# A nanobody against a Gcp-like domain protein

The surface this nanobody covered had two parts: a helical face of the target and a neighboring stretch of loop, with hydrophobic side chains lying among polar and charged ones. The target was a Gcp-like domain-containing protein from the Parcubacteria group. All structures and changes in binding described here were predicted, and none was measured.

Target sequence: MILCIDTTQKEKLEVRIYDSRREQSDMISVPFFCNESELLLKTIDDILKKNTLQKPQGIIVVKGATGRFSRIRLGVTITNALGFAWDVPVFGILQNEEIESAVHTISESAGFEAPVIPVYDKEPNVI

Starting nanobody (VHH): EVQLVESGGGLVQAGGSLRLSCVASGITISDDMIAWYRQPPGNERDWVATISGGETKYADSVKGRFTVSRDNAKNTLYLQMNSLEPEDTATYYCWDFDNSIWGQGTLVTVSS

Predicted complex (target, then binder):
């Protein structure tokens, strides 16, 4: 089960679970409000408990999008902290990249290696 | 002002050793997730090692040769590089994940 974190949308955060067949098996979407870090951590805990998981096998995060750097940094920082602590691989995608390709790539890794670095002002859509 | 400053780079012969320093100012790095990266000439930055929570993790290419340590009293991160090879030639950077800040880099050249 691969956890996917998207904090880059204007009004909401989304956390998704992908199975071994690279198909989305669950999602939680919540509106942003105060204490965004606590909200993300609670949402991650909620989706893991809902799926009877102690931890994911890997974490994918949206590392770059048009929008606020603080939202990108929120998702990336929490992903790196959890990936490091759980010793699971982490992988960053841009907002318009296909998640299924990233699920395939991360499934080939065994543990935490390179952390994700956020991308701001270098979005593929900036020409 | 907030910055990271790398130092200790230079020219060294293959098989030699260097110790790099990354000194933080304007922030305290004692609890931060911090990494060393390197950029070989004409290439992208590659991850080298990360320290967080008293644990360290290394890229396979440097494991057993490089050691990261942190001196909280000096607000400094170190990279001890042993058994250097020509392919270790790069500009070395530190990155603080908590503050999202790069250092300016220090050049290491390993001659054959």
């Amino acid at each position: 089960m691969i956890l996917c974190i998207d904090t880059t949308q204007k009004e909401k955060l989304e956390v998704r679970i992908y199975d071994s067949r690279r198909e989305q098996s669950d999602m939680i979407s919540v509106p942003f409000f105060c204490n965004e870090s606590e909200l993300l951590l609670k949402t991650i805990d909620d989706i893991l408990k809902k799926n009877t998981l102690q931890k994911p096998q890997g974490i994918i995060v949206v590392k770059g999008a048009t929008g606020r750097f603080s939202r990108i940094r929120l998702g990336v920082t929490i992903t790196n902290a959890l990936g490091f602590a759980w010793d699971v691989p982490v992988f960053g995608i841009l907002q318009n990249e296909e998640i299924e390709s990233a699920v395939h790539t991360i499934s080939e890794s065994a543990g935490f290696e390179a952390p994700v670095i956020p991308v701001y002002d270098k979005e593929p859509n900036v020409i | 002002e907030v910055q990271l400053v790398e130092s200790g780079g230079g020219l060294v012969q293959a098989g030699g050793s260097l110790r790099l320093s990354c000194v933080a100012s304007g922030i305290t790095i004692s609890d931060d997730m911090i990494a060393w990266y390197r950029q070989p000439p004409g290439n992208e930055r590659d991850w080298v090692a990360t320290i967080s929570g008293g644990e360290t993790k290394y890229a396979d290419s440097v494991k057993g040769r490089f050691t990261v340590s942190r001196d909280n009293a000096k607000n400094t991160l170190y990279l001890q590089m042993n058994s250097l090879e020509p392919e270790d030639t790069a500009t070395y950077y530190c990155w603080d994940f908590d503050n999202s800040i790069w250092g300016q880099g220090t050049l290491v050249t390993v001659s054959s």

Residues are numbered sequentially along each chain, without an antibody numbering scheme. In the starting model, binder M33 in CDR1 lay against target N80 and F84. The CDR2 residues T50, S52, E55 and K57 also gathered around F84, and K57 additionally touched target F112 and formed a salt bridge with target D87.

On the loop side, binder framework residue W47 covered target E113, A114 and P115. Target I117 was met by framework residues Y37 and W102 and by CDR3 residues W95 and F97, with F97 also reaching target P115. Each round made one or more replacements in the current lead, the best design up to that point, and was judged against it.

## CDR1, CDR3 and the helical face

Round 1 made the CDR1 replacement I34->M, which was predicted to be harmless but no help. Neither isoleucine nor methionine kept a steady contact with the target. Exchanging one hydrophobic side chain for another away from the contact surface probably left the target facing much the same binder. The starting design remained the current lead.

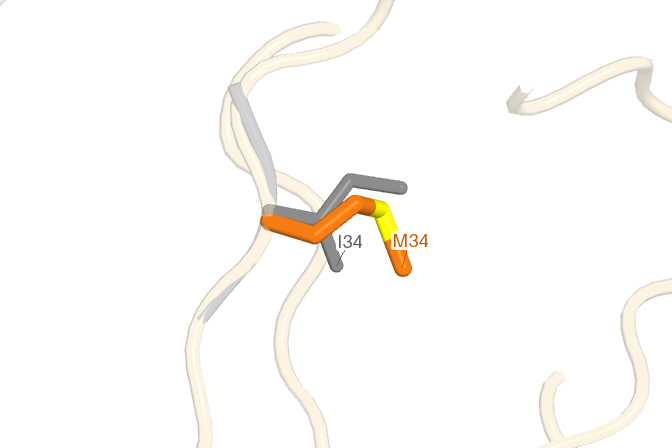
I34->M, with no target residue near enough to draw, in the close-up colors of gray for the old side chain, orange for the new and blue for target residues. Only one of the repeated predictions is pictured each time, with dashes for its possible hydrogen bonds; the text counts only contacts that most of the models share.

Round 2 combined E55->N/W95->L/S100->F and gave a much better predicted binder. In CDR2, N55 stayed against target F84 as the glutamate had, now without a negative charge. In CDR3, L95 kept the contact with target I117 using a smaller side chain than tryptophan. The most visible difference was at binder position 100, also in CDR3: serine had only grazed target F69 and R73, whereas phenylalanine settled against R73, V76 and P118. Binder M33 also picked up target P115.

A phenyl ring suits the nonpolar surfaces of valine and proline and can lie along an arginine side chain, so F100 plausibly joined the helix and loop into one contact patch. The round could not divide the credit among its replacements, however, and all three were carried into the new current lead.

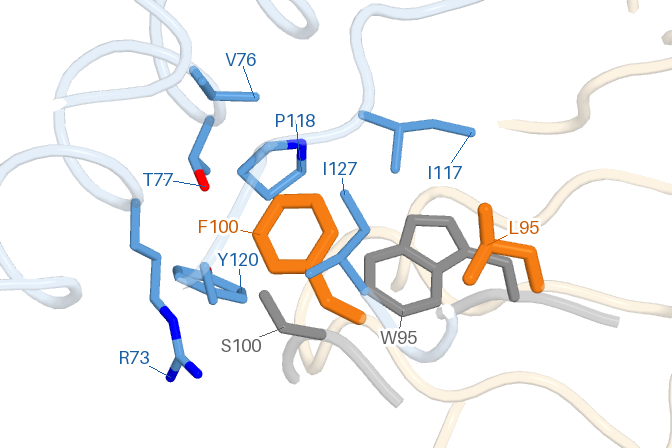
S100->F and W95->L, drawn with target residues including R73, V76, I117 and P118.

In round 3, the CDR3 set F97->W/N99->D/F100->Y was computed to be strongly unfavorable. The binder could no longer be placed reliably on the target, so there were no new contacts to interpret. Previously, F97 had rested on target P115 and I117, N99 had brushed target R73, and F100 had covered target R73, V76 and P118. The replacements added bulk, a negative charge and a hydroxyl to one short loop. Crowding by tryptophan was one possibility, but the cause was not isolated, and the set was dropped.

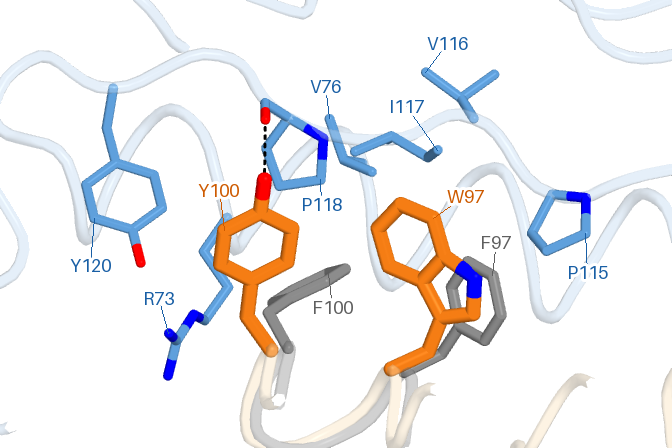
F100->Y and F97->W, with target R73, V76, P115, I117 and P118 among the residues shown.

Round 4 tried S52->A/F97->Y/F100->W, and the result was a far poorer predicted binder. A52 in CDR2 still touched target F84. In CDR3, Y97 kept target P115 but lost I117, while W100 retained target R73, V76 and P118, reached I117 and made a hydrogen bond to T77. Binder M33 lost its contact with target P115.

The added contacts at position 100 therefore did not guarantee a better prediction. Two enlarged rings may have been hard to accommodate together, though the contacts alone did not explain the size of the loss. The current lead was unchanged.

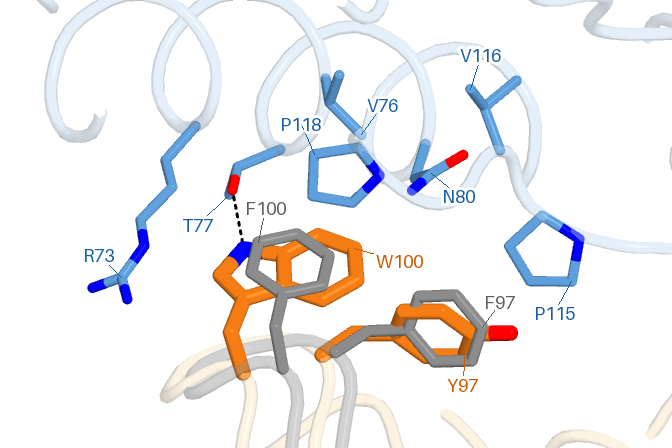
F100->W and F97->Y near target R73, V76, T77, P115 and P118.

## Contacts with the target's loops

Round 5 tested K57->M in CDR2 alone, and it was predicted to be very harmful. The model gave no dependable arrangement of the complex. Lysine had done two jobs here, laying its hydrocarbon chain against target F84 and F112 and pairing its positive tip with target D87. Methionine offers a similar flexible chain but no charge, so the lost salt bridge was the likeliest explanation. K57 was kept.

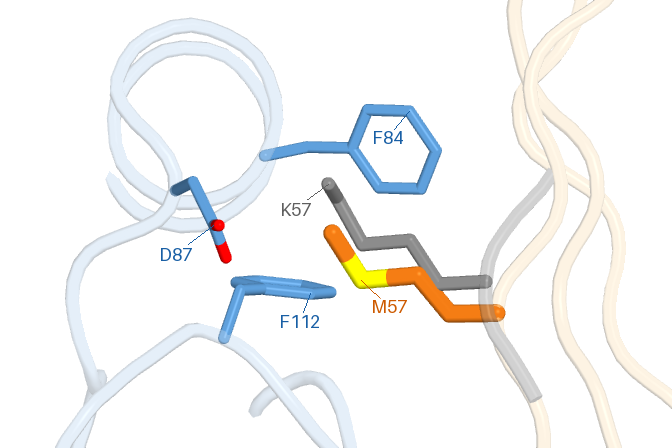
K57->M beside target F84, D87 and F112.

The CDR3 replacement F97->I, in round 6, left predicted binding about where it was. Isoleucine held on to target P115 but gave up the ring's contact with I117, and binder M33 again lost P115. Those contacts seemed dispensable, perhaps because binder Y37, L95 and W102 already covered target I117. Position 97 apparently did not need an aromatic ring, but with no gain the replacement was not adopted.

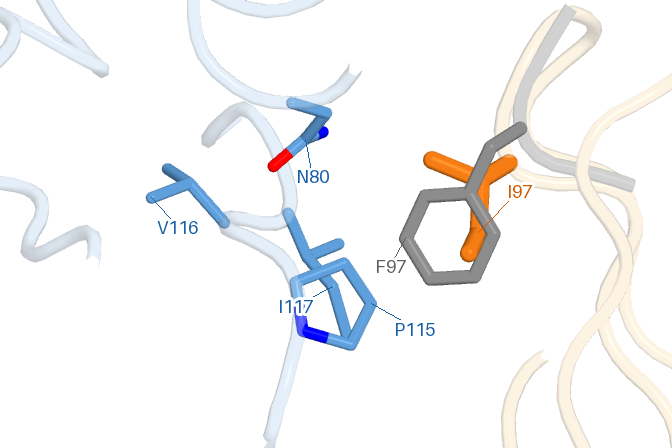
F97->I with target N80, P115, V116 and I117.

## CDR2 around target F84

Round 7 introduced S52->Y, which was predicted to be helpful. Serine had touched only target F84, while tyrosine kept that contact and extended to A81, one turn away on the same helix. An alanine leaves room on a helix surface for a large partner, and the ring probably filled that space while lying beside the target's phenylalanine. As the only replacement in the round, it could take the credit, and Y52 became part of the current lead.

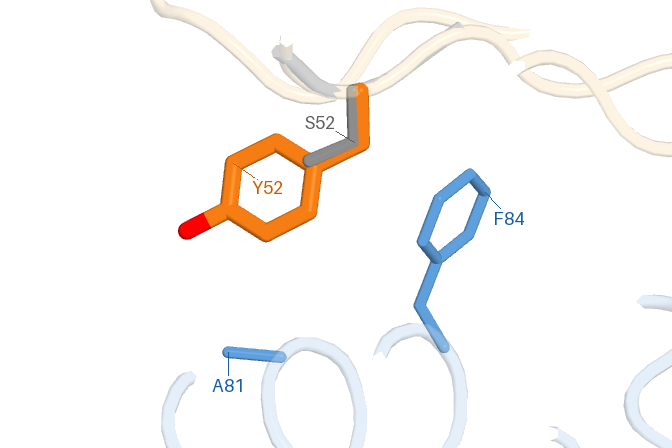
S52->Y next to target A81 and F84.

At the same position, round 8 made Y52->R and produced a poorer predicted binder. Arginine reached the same target residues, A81 and F84, so the difference probably lay in the chemistry of the contact. A flexible, charged side chain had taken the place of a rigid ring over a nonpolar patch, and it gained no salt bridge to offset the cost of shedding water. Tyrosine stayed.

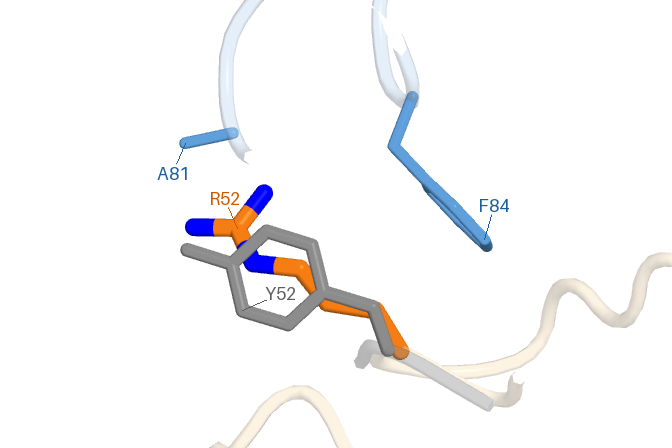
Y52->R shown against target A81 and F84.

T56->I, in round 9, was computed to be neutral. This CDR2 residue only skimmed target F84, whether as threonine or as isoleucine. A more hydrophobic side chain had little to offer at a position so marginally engaged, and the current lead kept T56.

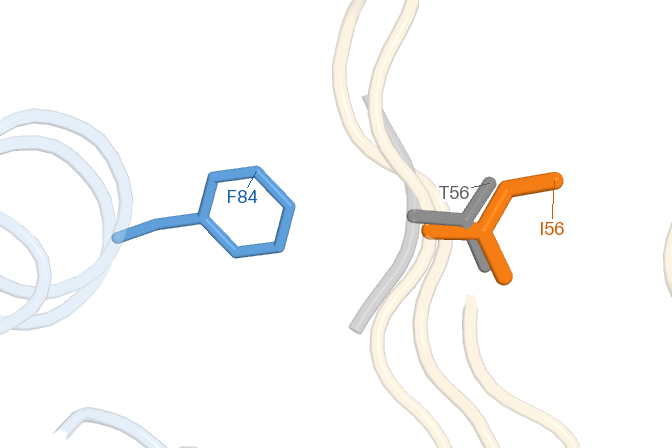
T56->I and target F84.

Round 10 shortened the neighboring residue with N55->S, a replacement predicted to be harmless. Serine touched target F84 just as asparagine had. Both are small and polar, and nothing suggested that the amide made a specific interaction worth preserving. With no improvement to carry forward, N55 remained.

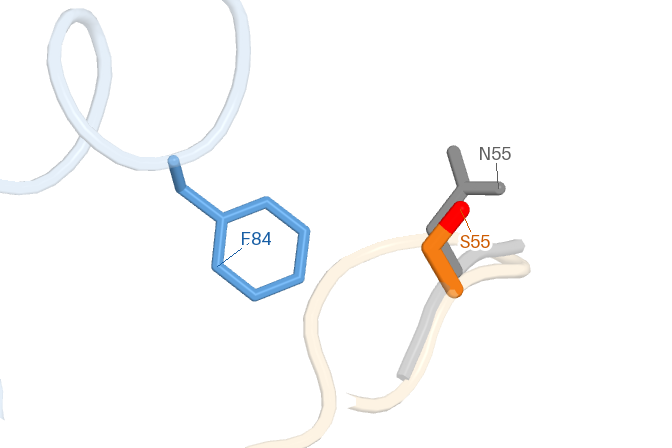
N55->S alongside target F84.

## Between the helix and target P115

Round 11 brought M33->W into CDR1, and this was computed to be highly unfavorable. No binding position could be modelled with confidence. In the current lead, methionine lay between the two parts of the site, touching target N80 and F84 on the helix and P115 on the loop. Its slim, flexible chain could adapt to that space, where a broad, rigid indole probably could not. The replacement was discarded.

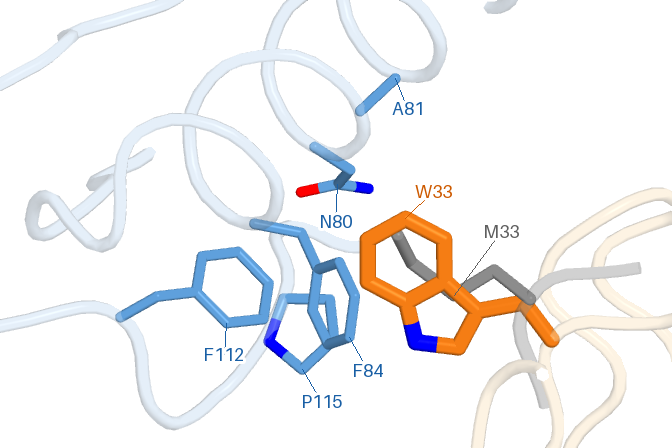
M33->W among target N80, A81, F84, F112 and P115.

Round 12 joined K57->M/F97->V/F100->L and yielded a much poorer predicted binder. This time M57 could be seen against target F84 and F112, but the salt bridge to D87 was gone. V97 touched target P115 and no longer I117. L100 kept target P118 and reached Y120, but lost the helix residues R73 and V76. Elsewhere, binder M33 gained target F112 and binder W47 lost target P115.

Because K57->M had been very harmful to the prediction on its own, it might have accounted for much of this result. The separate effects of V97 and L100 remained unknown, and none of the three was kept.

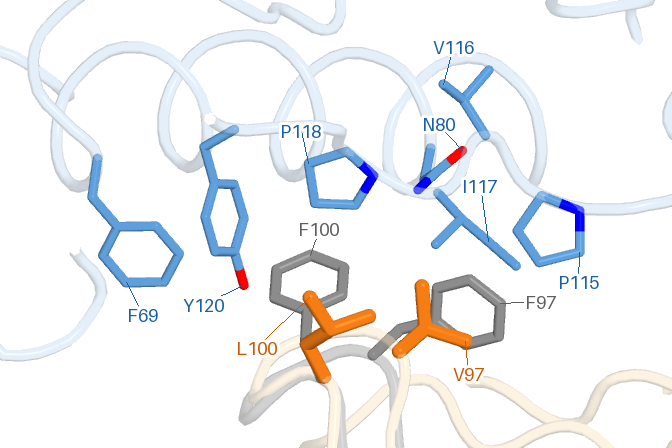
F100->L and F97->V, drawn with target residues including P115, I117, P118 and Y120.

In round 13, F97->L alone gave a better predicted binder. Leucine kept target P115 and released I117, and binder M33 lost P115, all as had happened with isoleucine. This time, however, binder F100 also gained contacts with target T77 and I117.

Removing the ring at position 97 may have let CDR3 settle so that F100 fitted more closely. Smaller size could not be the whole reason, since isoleucine had been neutral in an earlier lead. Leucine branches farther from the backbone, and that shape may have suited the space better. L97 was carried forward in the current lead.

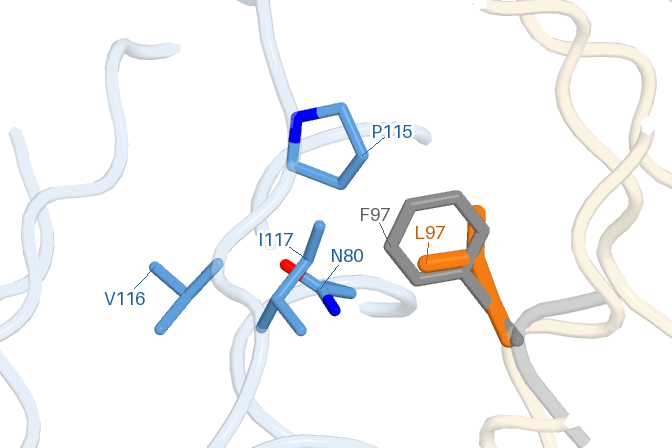
F97->L near target N80, P115, V116 and I117.

## Side chains along the target helix

Round 14 returned to CDR2 with N55->Y, and predicted binding was essentially unchanged. Tyrosine lay against target F84 without finding another partner. Asparagine, serine and tyrosine had now performed alike here, which suggested a tolerant position where extra size earned nothing. The current lead retained N55.

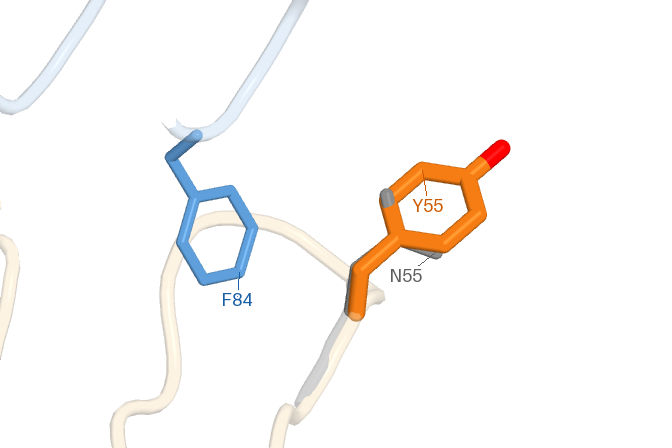
N55->Y in the vicinity of target F84.

Y52->F, in round 15, was predicted to be harmless, though no better. Phenylalanine covered target A81 and F84 as tyrosine had. Taken with the poorer predictions for serine and arginine, this pointed to the aromatic ring as the useful feature, with the hydroxyl contributing little. Y52 was left in place.

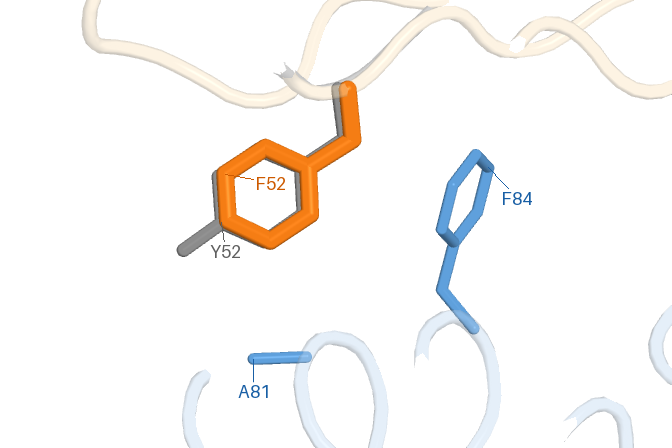
Y52->F with target A81 and F84.

Round 16 changed CDR3 through L95->Y/D98->V/F100->W, a combination computed to be unfavorable. Y95 kept the contact that leucine had made with target I117. D98 had lightly touched target R73 and T77, whereas V98 had no steady contact and removed a negative charge near that arginine. W100 held target R73, V76 and P118 but lost T77 and I117.

Larger rings may have disturbed the fit of the loop, or the aspartate may have mattered more than its light contact implied. Both designs containing W100 had been poorer predicted binders, but neither tested it alone. The current lead stood.

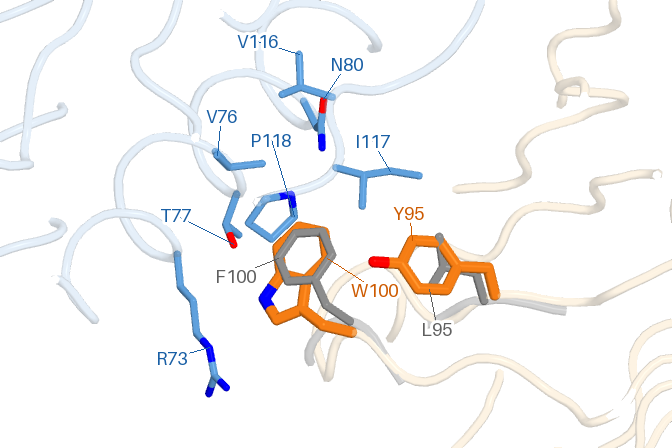
F100->W and L95->Y, with target R73, V76, T77, I117 and P118 among those drawn.

Round 17 made F100->Y by itself, and it was computed to be about neutral. Tyrosine kept target R73, V76 and P118, lost I117, and formed hydrogen bonds to target T77, including its backbone. The polar gains may have been balanced by the lost packing and the cost of taking a hydroxyl out of water. The result also made tyrosine an unlikely sole cause of the loss in round 3. F100 was retained.

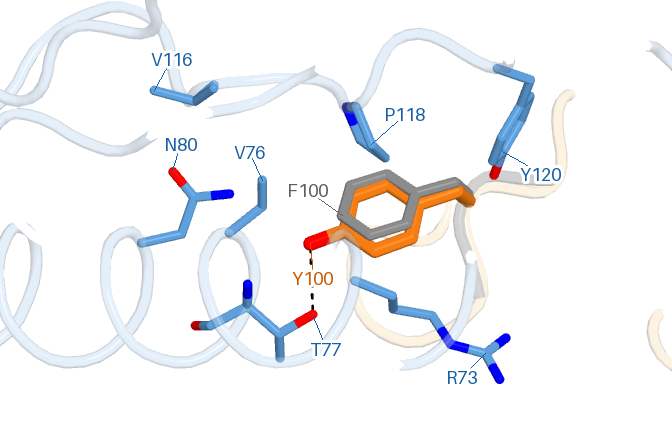
F100->Y near target R73, V76, T77 and P118.

## The assembled interface

The best design overall was the lead from round 13, carrying S52->Y/E55->N/W95->L/F97->L/S100->F. It was a far better predicted binder than the starting nanobody, and its interface was modelled with confidence.

Final sequence: EVQLVESGGGLVQAGGSLRLSCVASGITISDDMIAWYRQPPGNERDWVATIYGGNTKYADSVKGRFTVSRDNAKNTLYLQMNSLEPEDTATYYCLDLDNFIWGQGTLVTVSS

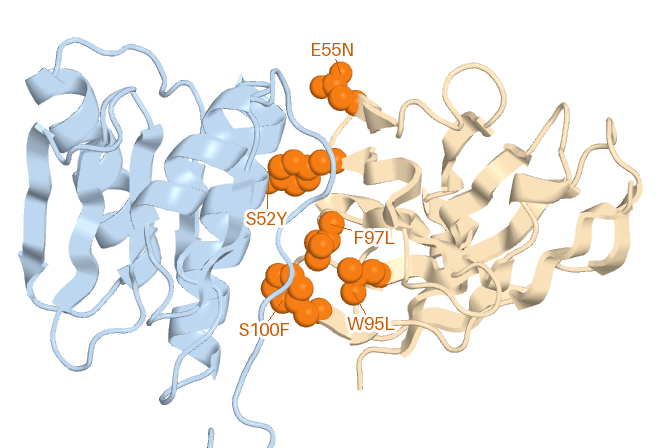
The whole final complex, with the target in pale blue, the binder in pale orange and the side chains that differ from the start as orange spheres.

## What this target wants from a binder

Around target F84, the predictions favored an aromatic ring at binder position 52, either tyrosine or phenylalanine, that also covered target A81. They favored keeping lysine at 57, paired with target D87 and lying against F84 and F112, and methionine at 33, against target N80 and F84. Binder positions 34, 55 and 56 tolerated the replacements tried in them alone and offered no gain.

In CDR3, the predictions favored leucine at 97 against target P115. The best design paired it with phenylalanine at 100, spanning target R73, V76, T77, I117 and P118, and tyrosine served about as well there. Binder L95, introduced only in combination, joined framework Y37 and W102 around target I117, while W47 covered target E113 to P115. Binder D60 sat close to the like-charged target E113, a possible repulsion that was never tested.

The predictions argued against methionine at binder position 57, tryptophan at 33 and arginine at 52. Combinations that enlarged several CDR3 side chains at once also fared poorly, though no single member could be blamed. Overall, the models favored well-fitted nonpolar contacts and an intact salt bridge to target D87, while extra bulk or added hydrogen bonds did not reliably improve predicted binding.